How does a binder grip a surface that is mostly greasy but has polar and charged groups along its rim? This site on a bacterial anti-sigma factor antagonist poses that problem, with hydrophobic side chains on helices lying beside loops that carry acidic residues. Our binder is a nanobody, numbered sequentially along its chain rather than by an antibody scheme. All structures and binding effects here are inferred by computation, not observed.

The target: MNFEQEKKGDVIFITLPGETFEAAMVETFNRTIAPVIEENAFVVFDLSNIRFLDSMGCGTLVACQKKINEKGGKMGLCCAQKQVKAVFQLIGFSQLFDVFDTRKEALTGYS

The starting nanobody: QVQLVESGGGLVQPGGSLRLSCAASGSIFGYNIAGWYRQAPGKQRELVAHIFFEDFTLYADSVKGRFTISRDNAKNTVYLQMNSLKPEDTAVYYCNEISDDGLREPLGPEDPYSSWGQGTQVTVSS

The two are predicted to dock like this:
Amino acid sequence: MNFEQEKKGDVIFITLPGETFEAAMVETFNRTIAPVIEENAFVVFDLSNIRFLDSMGCGTLVACQKKINEKGGKMGLCCAQKQVKAVFQLIGFSQLFDVFDTRKEALTGYS
Amino acid sequence: QVQLVESGGGLVQPGGSLRLSCAASGSIFGYNIAGWYRQAPGKQRELVAHIFFEDFTLYADSVKGRFTISRDNAKNTVYLQMNSLKPEDTAVYYCNEISDDGLREPLGPEDPYSSWGQGTQVTVSS
């Protein structure tokens, strides 16, 4: 299970693997992201593969946002499917994250 | 089946404090996203705060720094500590939770929240 990474300009895009982001991925996610946060101020998670996040997955993204903000960075989410966007409105993620429809919008927003 | 009971509301002067409690009749808060919402007369119900796994929290901008959400899973209870209350905080306050089933089908025919109780009235007036 690998997190694909692509840096464009000052933004690092990280693709969440698989179709779900749930409790089983939390430890692997946190270990994988730790060095990325140290080296990058603008981090965007690409959710294009994700059909579902459980409550622990949602909380993990909130915790990651807190860590990035504490270092003066910004965290965005992009490419979410319709159902996942509905979850974001339901739980208030639009108040926490910059939510972009595409990678191009994220690059524009963080340029 | 699950009943949520809000309590702790009341009449308070501007600058005062209240602590709201939300007790559940079953064990529902440990892995779910719990929250407080409010509805003022003539307005839509709005999110006040959520508490996530490992007690990470989210607050509406209007209450940041004044309100604190917390939970006690042993008591199956979620709290909202409200400090520095303003007349604009006057509303009926509701607690609720969003289960993994609600997260799985947020656009489905069923309400993604558990049941809503009757709420608890908070009135901030001199």
């Amino acid at each position: 299970m690998n997190f694909e990474q692509e840096k464009k300009g000052d933004v690092i895009f990280i693709t969440l693997p698989g179709e779900t982001f749930e409790a089983a991925m939390v430890e692997t996610f946190n270990r994988t992201i730790a060095p990325v946060i140290e080296e990058n101020a603008f981090v965007v998670f690409d959710l294009s593969n994700i059909r579902f996040l459980d409550s622990m997955g949602c909380g993990t993204l909130v915790a990651c946002q807190k860590k990035i903000n504490e270092k003066g960075g910004k965290m965005g989410l992009c490419c979410a499917q319709k159902q996942v966007k509905a979850v974001f409105q339901l739980i208030g993620f639009s108040q926490l994250f910059d939510v972009f429809d595409t990678r191009k919008e994220a690059l524009t927003g963080y340029s | 089946q699950v009943q949520l009971v809000e309590s702790g509301g009341g009449l308070v002067q501007p600058g005062g404090s209240l602590r709201l409690s939300c007790a559940a009749s079953g064990s529902i808060f440990g892995y779910n996203i719990a929250g407080w919402y409010r509805q003022a007369p003539g307005k839509q119900r709005e999110l006040v705060a959520h508490i996530f796994f490992e007690d990470f929290t989210l607050y509406a901008d209007s209450v940041k720094g004044r309100f604190t959400i917390s939970r006690d899973n042993a008591k199956n209870t979620v709290y909202l500590q409200m400090n520095s209350l303003k007349p604009e905080d006057t509303a009926v306050y509701y607690c609720n939770e969003i289960s993994d089933d609600g997260l799985r089908e947020p656009l489905g025919p069923e309400d993604p929240y558990s049941s809503w109780g009757q709420g608890t009235q908070v009135t901030v007036s001199s």

Each candidate adds mutations to the best design so far and is compared with it. Mutations are always in the binder.

What does F56L/L103I do? Phe56 in CDR2 rests on the target's Ala63, and Leu103 in CDR3 on its Asp54 and Ser55. The candidate is expected to be a weaker binder. Leu56 adds the target's Gly59 and Val62, and Ile103 keeps the old partners, but nearby Arg104 and Leu107 lose contacts, perhaps because CDR3 shifts.

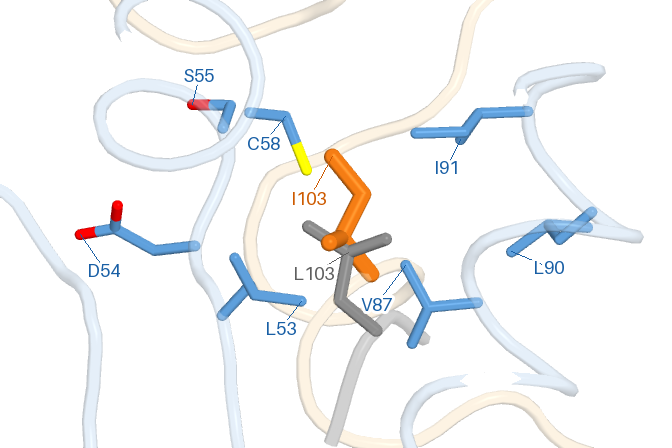
L103I near the target's Asp54 and Ser55, with the old side chain gray, the new one orange and target residues blue. Only one of the repeated predictions is pictured each time, with dashes for its possible hydrogen bonds; the text goes by what most predictions agree on, which may be fewer bonds.

How about I33M/H50L? Ile33 in CDR1 touches the target's Ser55, while His50 in CDR2 lies against its Ile91 and hydrogen-bonds to that backbone. Weaker binding is expected. Met33 reaches further, to the target's Cys58 and Ile91, but Leu50 cannot make the hydrogen bond, which may outweigh the extra packing.

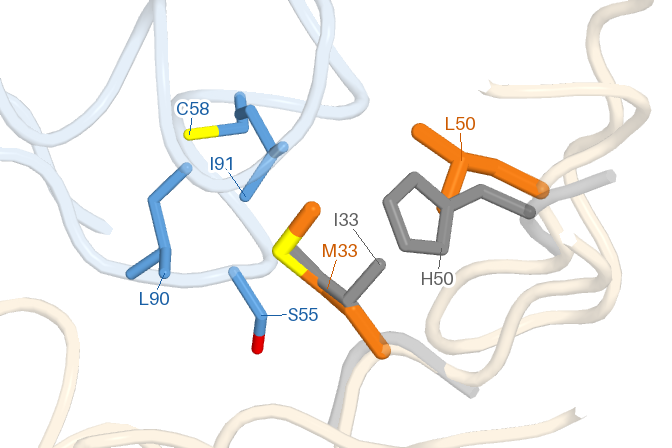
I33M/H50L with the target's Ser55, Cys58 and Ile91.

What comes of F53P/P106A? Phe53 in CDR2 meets the target's Met56, and Pro106 in CDR3 its Gln83, Ala86 and Val87. This candidate is expected to be a stronger binder and becomes the best design so far. Pro53 touches both Ser55 and Met56 on the target, while Ala106 keeps Ala86 and Val87. The loops may settle more snugly, though neither mutation can be credited alone.

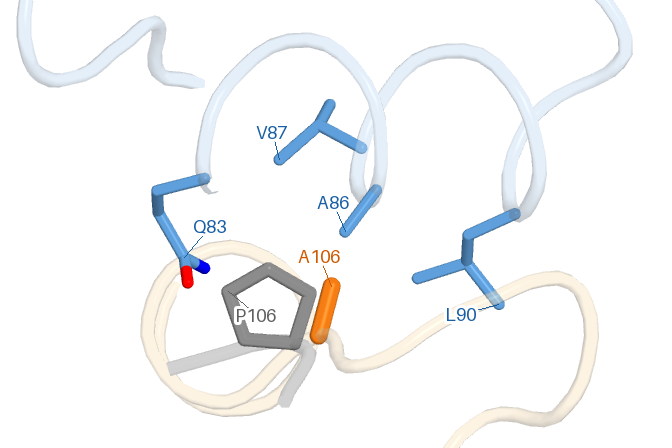
P106A beside the target's Gln83, Ala86 and Val87.

Does shape matter in L58I? Leu58 in CDR2 now sits against the target's Phe93 and Leu96. The isomer is expected to bind more weakly. Ile58 keeps Leu96 but trades Phe93 for the target's Val62 and Gly92, so branching nearer the backbone may fit awkwardly.

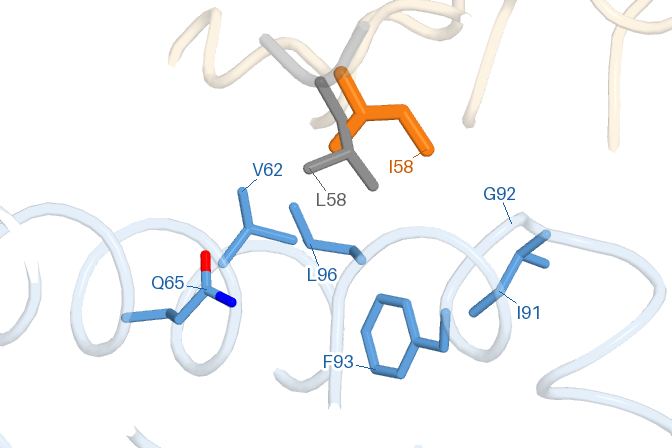
L58I among the target's Val62, Gly92, Phe93 and Leu96.

What happens with R104P? Arg104 in CDR3 leans on the target's Phe52, and its backbone hydrogen-bonds to the target's Gln83. A much weaker binder is expected, with no reliable binding arrangement. Proline lacks both a long side chain and a backbone NH, and may also bend the loop.

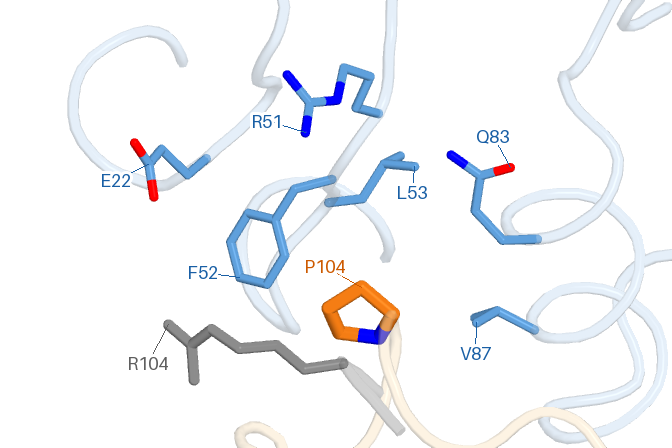
R104P with the target's Glu22, Phe52 and Gln83.

And P53T/P109I? Pro53 contacts the target's Ser55 and Met56, whereas Pro109 in CDR3 has no lasting partner. The pair is expected to weaken binding. Thr53 retains only Met56, and Ile109 also stays clear of the target. Proline's ring may have helped hold CDR2 in place.

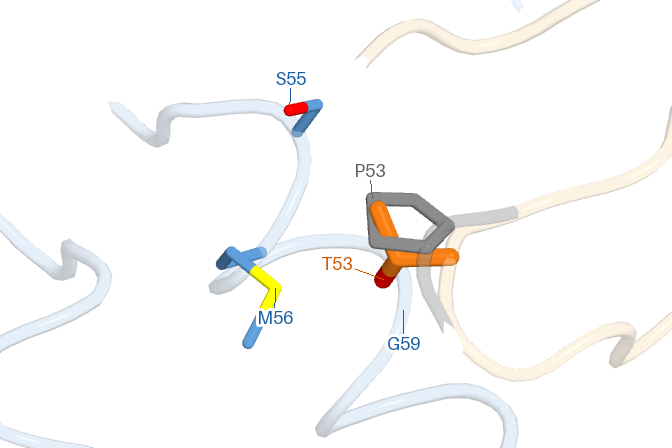
P53T beside the target's Ser55 and Met56.

How does I33N fare, putting an amide where isoleucine touches the target's Ser55? It is expected to be a far weaker binder. Asn33 hydrogen-bonds to that serine, but the binder's His50 loses its bond to the target's Ile91. A polar group here probably costs more in shed water and disturbed neighbours than its new bond repays.

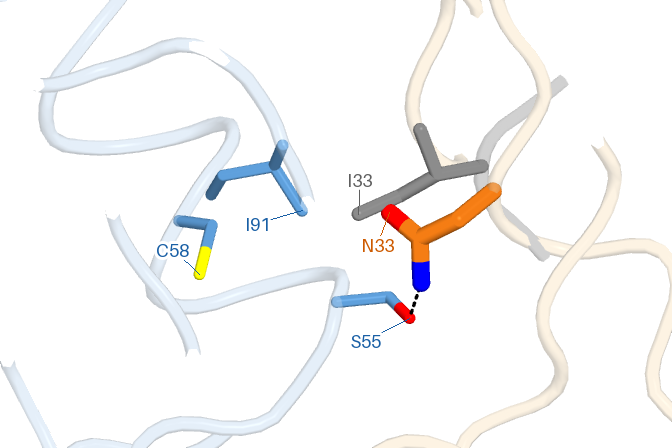
I33N with the target's Ser55, Cys58 and Ile91.

What does A106F change, where alanine meets the target's Ala86 and Val87? The expectation is a weaker binder. Phe106 keeps both partners and adds a backbone hydrogen bond to the target's Gln83, yet the binder's Leu58 leaves the target's Phe93. The large ring may nudge the whole nanobody.

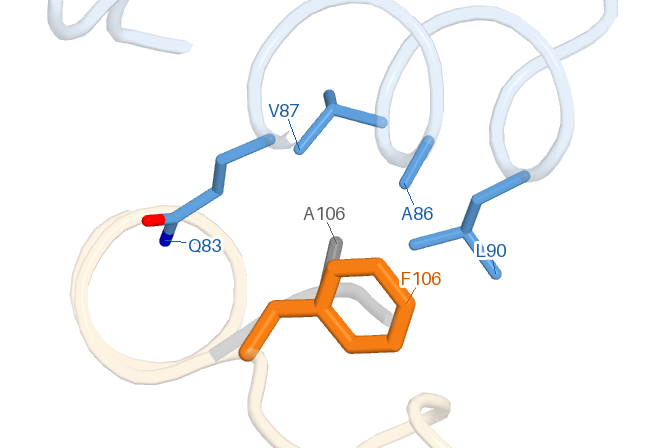
A106F beside the target's Gln83, Ala86 and Val87.

What about F52S/I98L? The binder's Phe52, in CDR2, covers the target's Cys58, Gly59, Val62 and Phe93, and Ile98 in CDR3 touches its Leu90. Binding is expected to be much weaker, and no dependable complex emerges. Serine probably leaves that hydrophobic patch uncovered, although Leu98 could share the blame.

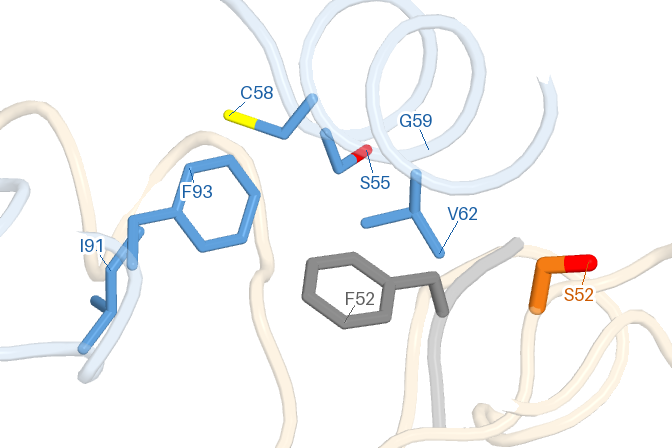
F52S facing the target's Cys58, Gly59, Val62 and Phe93.

How does L103K play out? Leu103 lies against the target's Phe52, Asp54 and Ser55, with a backbone hydrogen bond to its Gln83. This is expected to be a far weaker binder, with no convincing placement. Although the target's Asp54 offers an opposite charge, the surroundings are largely nonpolar and would probably bury lysine at a cost.

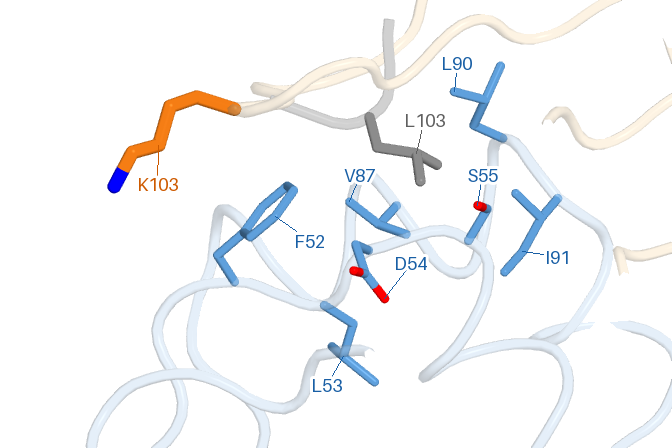
L103K laid onto the earlier design's pose, near the target's Phe52, Asp54 and Val87.

What follows from F52L/G108L? The binder's Phe52 spans the hydrophobic patch just described, and Gly108 in CDR3 grazes the target's Ala86. The candidate is expected to bind more weakly. Leu52 holds the target's Cys58 and Gly59 but loses Val62 and Phe93, and Leu108 finds no steady partner. Leucine seems too small to replace the ring.

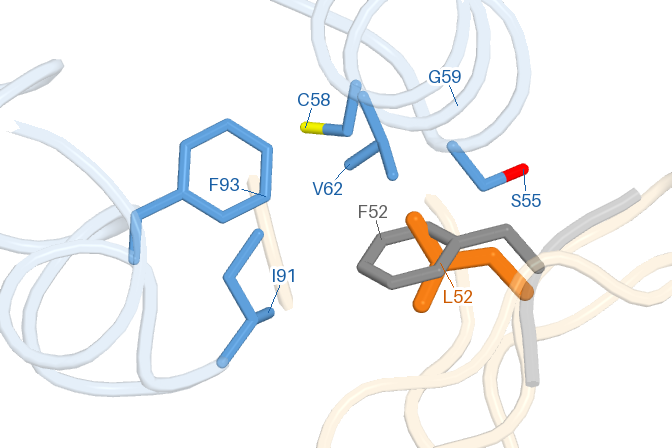
F52L with the target's Cys58, Gly59, Val62 and Phe93.

Where does G102F/A106H lead? Gly102 in CDR3 only brushes the target's Leu90, while Ala106 rests on its Ala86 and Val87. A weaker binder is expected. Phe102 still just skims Leu90 and His106 makes no stable contact, so the added bulk seems to buy nothing.

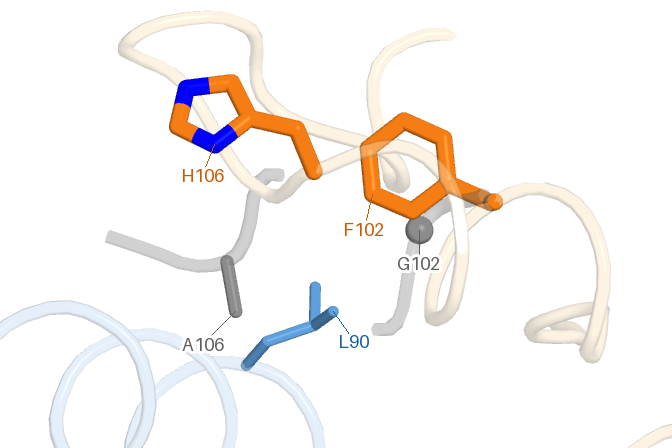
G102F/A106H near the target's Leu90, with the old binder laid onto the new pose.

What of A106S, which adds just a hydroxyl beside the target's Ala86 and Val87? It is expected to be a weaker binder. Ser106 touches those residues and the target's Leu90 only faintly. Together with the other substitutions here, this suggests a spot for something small and nonpolar.

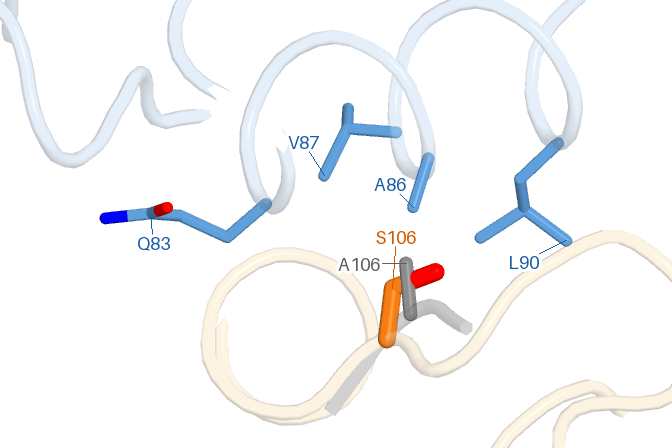
A106S near the target's Ala86, Val87 and Leu90.

What is the effect of L58G/G102S? Leu58 contacts the target's Phe93 and Leu96, and Gly102 skims its Leu90. The candidate is expected to bind about as well, and the best design so far stands. Gly58 hardly reaches the target, Ser102 changes little, and the binder's Ile98 picks up the target's Ile91. The contacts do not clearly explain why removing leucine is tolerated when isoleucine was not.

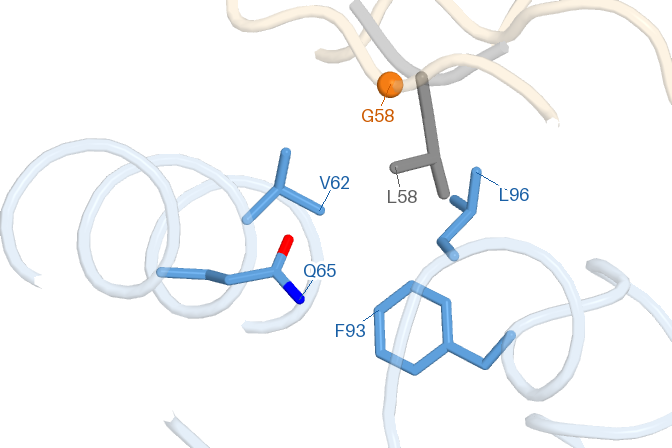
L58G near the target's Val62, Phe93 and Leu96.

How does I33R/T57G turn out? Ile33 sits on the target's Ser55, and Thr57 in CDR2 lightly touches its Val62. Much weaker binding is expected, with no trustworthy pose. Arginine may be too long and charged for this space, and glycine may loosen CDR2.

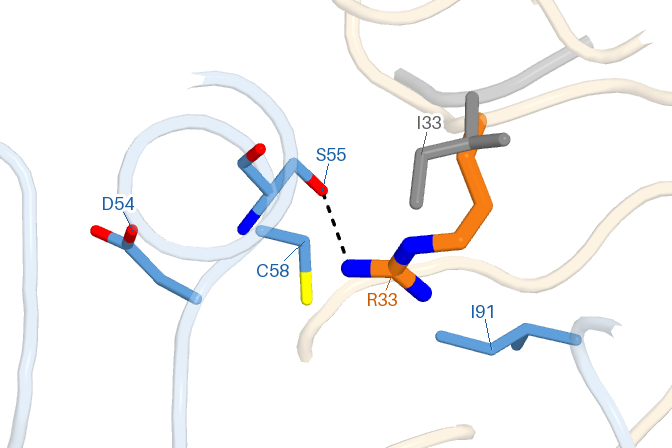
I33R near the target's Asp54, Ser55 and Ile91.

And I33E/E105Y? Again Ile33 starts against the target's Ser55, while Glu105 in CDR3 grazes its Gln83. This too is expected to be a far weaker binder, without a settled pose. The part played by Tyr105 is unknown, but the pattern suggests that position 33 needs to stay nonpolar.

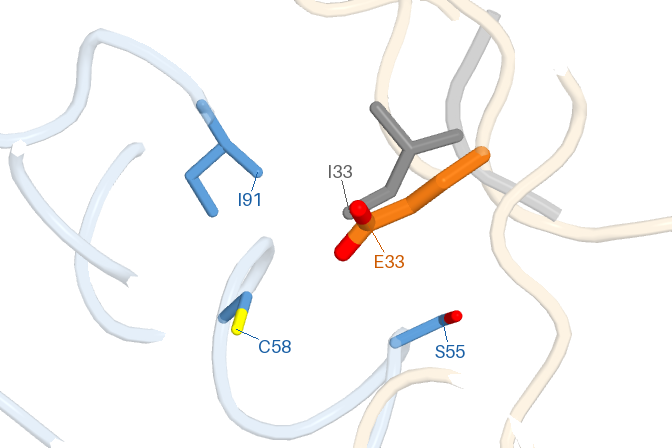
I33E with the target's Ser55, Cys58 and Ile91.

What does P109G do, at a proline with no steady target contact? It is expected to give a stronger binder and becomes the best design so far. Gly109 makes no steady contact either, but the binder's Arg104 gains a salt bridge to the target's Glu22, and Phe56 and Leu58 gain the target's Val62 and Gly92, respectively. Glycine's flexibility may let CDR3 relax. The bridge alone is an incomplete explanation, since it also appeared with A106F.

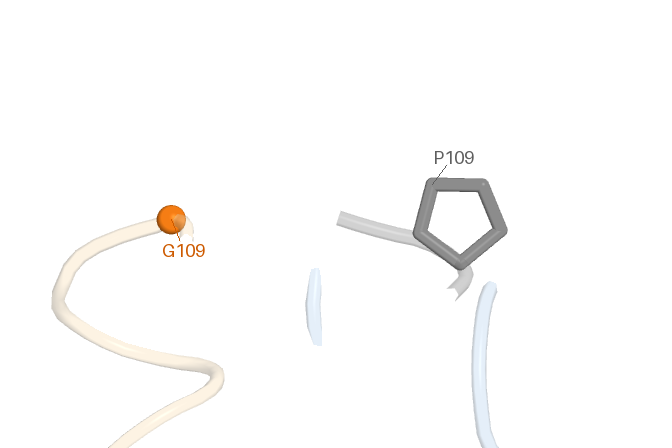
P109G with the old binder laid onto the new pose and no target residue close enough to draw.

What results from F52N/P53S? The binder's Phe52 covers the patch around the target's Val62 and Phe93, and Pro53 meets its Ser55 and Met56. The expected outcome is a much weaker binder with no credible pose. Two small polar residues probably cannot replace the nonpolar surface of two rings.

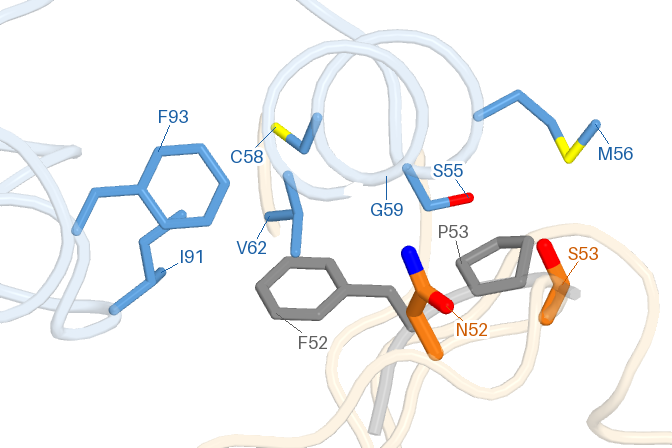
F52N/P53S with the target's Ser55, Met56, Val62 and Phe93.

What happens with D100N/E105R? Asp100 in CDR3 hydrogen-bonds to the side chain and backbone of the target's Ser55 and sits against its similarly charged Asp54, while Glu105 has no steady partner. The candidate is expected to be a stronger binder and is carried forward. Asn100 keeps those contacts without the negative charge, which plausibly relieves repulsion. Arg105 makes no steady contact, though its positive charge could contribute from a distance.

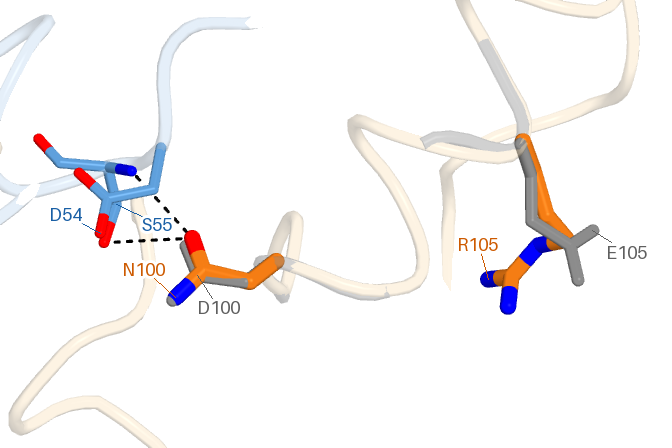
D100N/E105R with the target's Asp54 and Ser55.

That candidate is the best overall, carrying F53P/D100N/E105R/P106A/P109G. Its modelled interface is confident, and it is expected to be a far stronger binder than the starting nanobody.

The final sequence: QVQLVESGGGLVQPGGSLRLSCAASGSIFGYNIAGWYRQAPGKQRELVAHIFPEDFTLYADSVKGRFTISRDNAKNTVYLQMNSLKPEDTAVYYCNEISNDGLRRALGGEDPYSSWGQGTQVTVSS

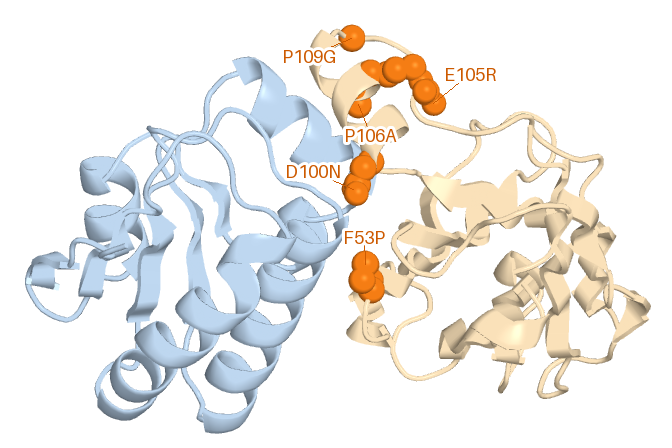
The final complex, with the target pale blue, the binder pale orange and side chains that differ from the start as orange spheres.

So what does this target want? The predictions favor an aromatic ring at binder position 52 over the target's Cys58, Gly59, Val62 and Phe93, with a compact proline at 53 beside it. They favor isoleucine at 33 and leucine at 103 around the target's Ser55, and a small nonpolar residue at 106. The binder's Ile98, Pro112 and Tyr113 cover the target's Leu90.

The favored polar contacts are specific: His50 to the backbone of the target's Ile91, a neutral Asn100 to its Ser55, and Arg104 to its Glu22, with a flexible glycine at 109 further along CDR3. The predictions argue against polar or charged residues at 33 and 52, lysine at 103, proline at 104, bulk at 106 and, more tentatively, an acid next to the target's Asp54.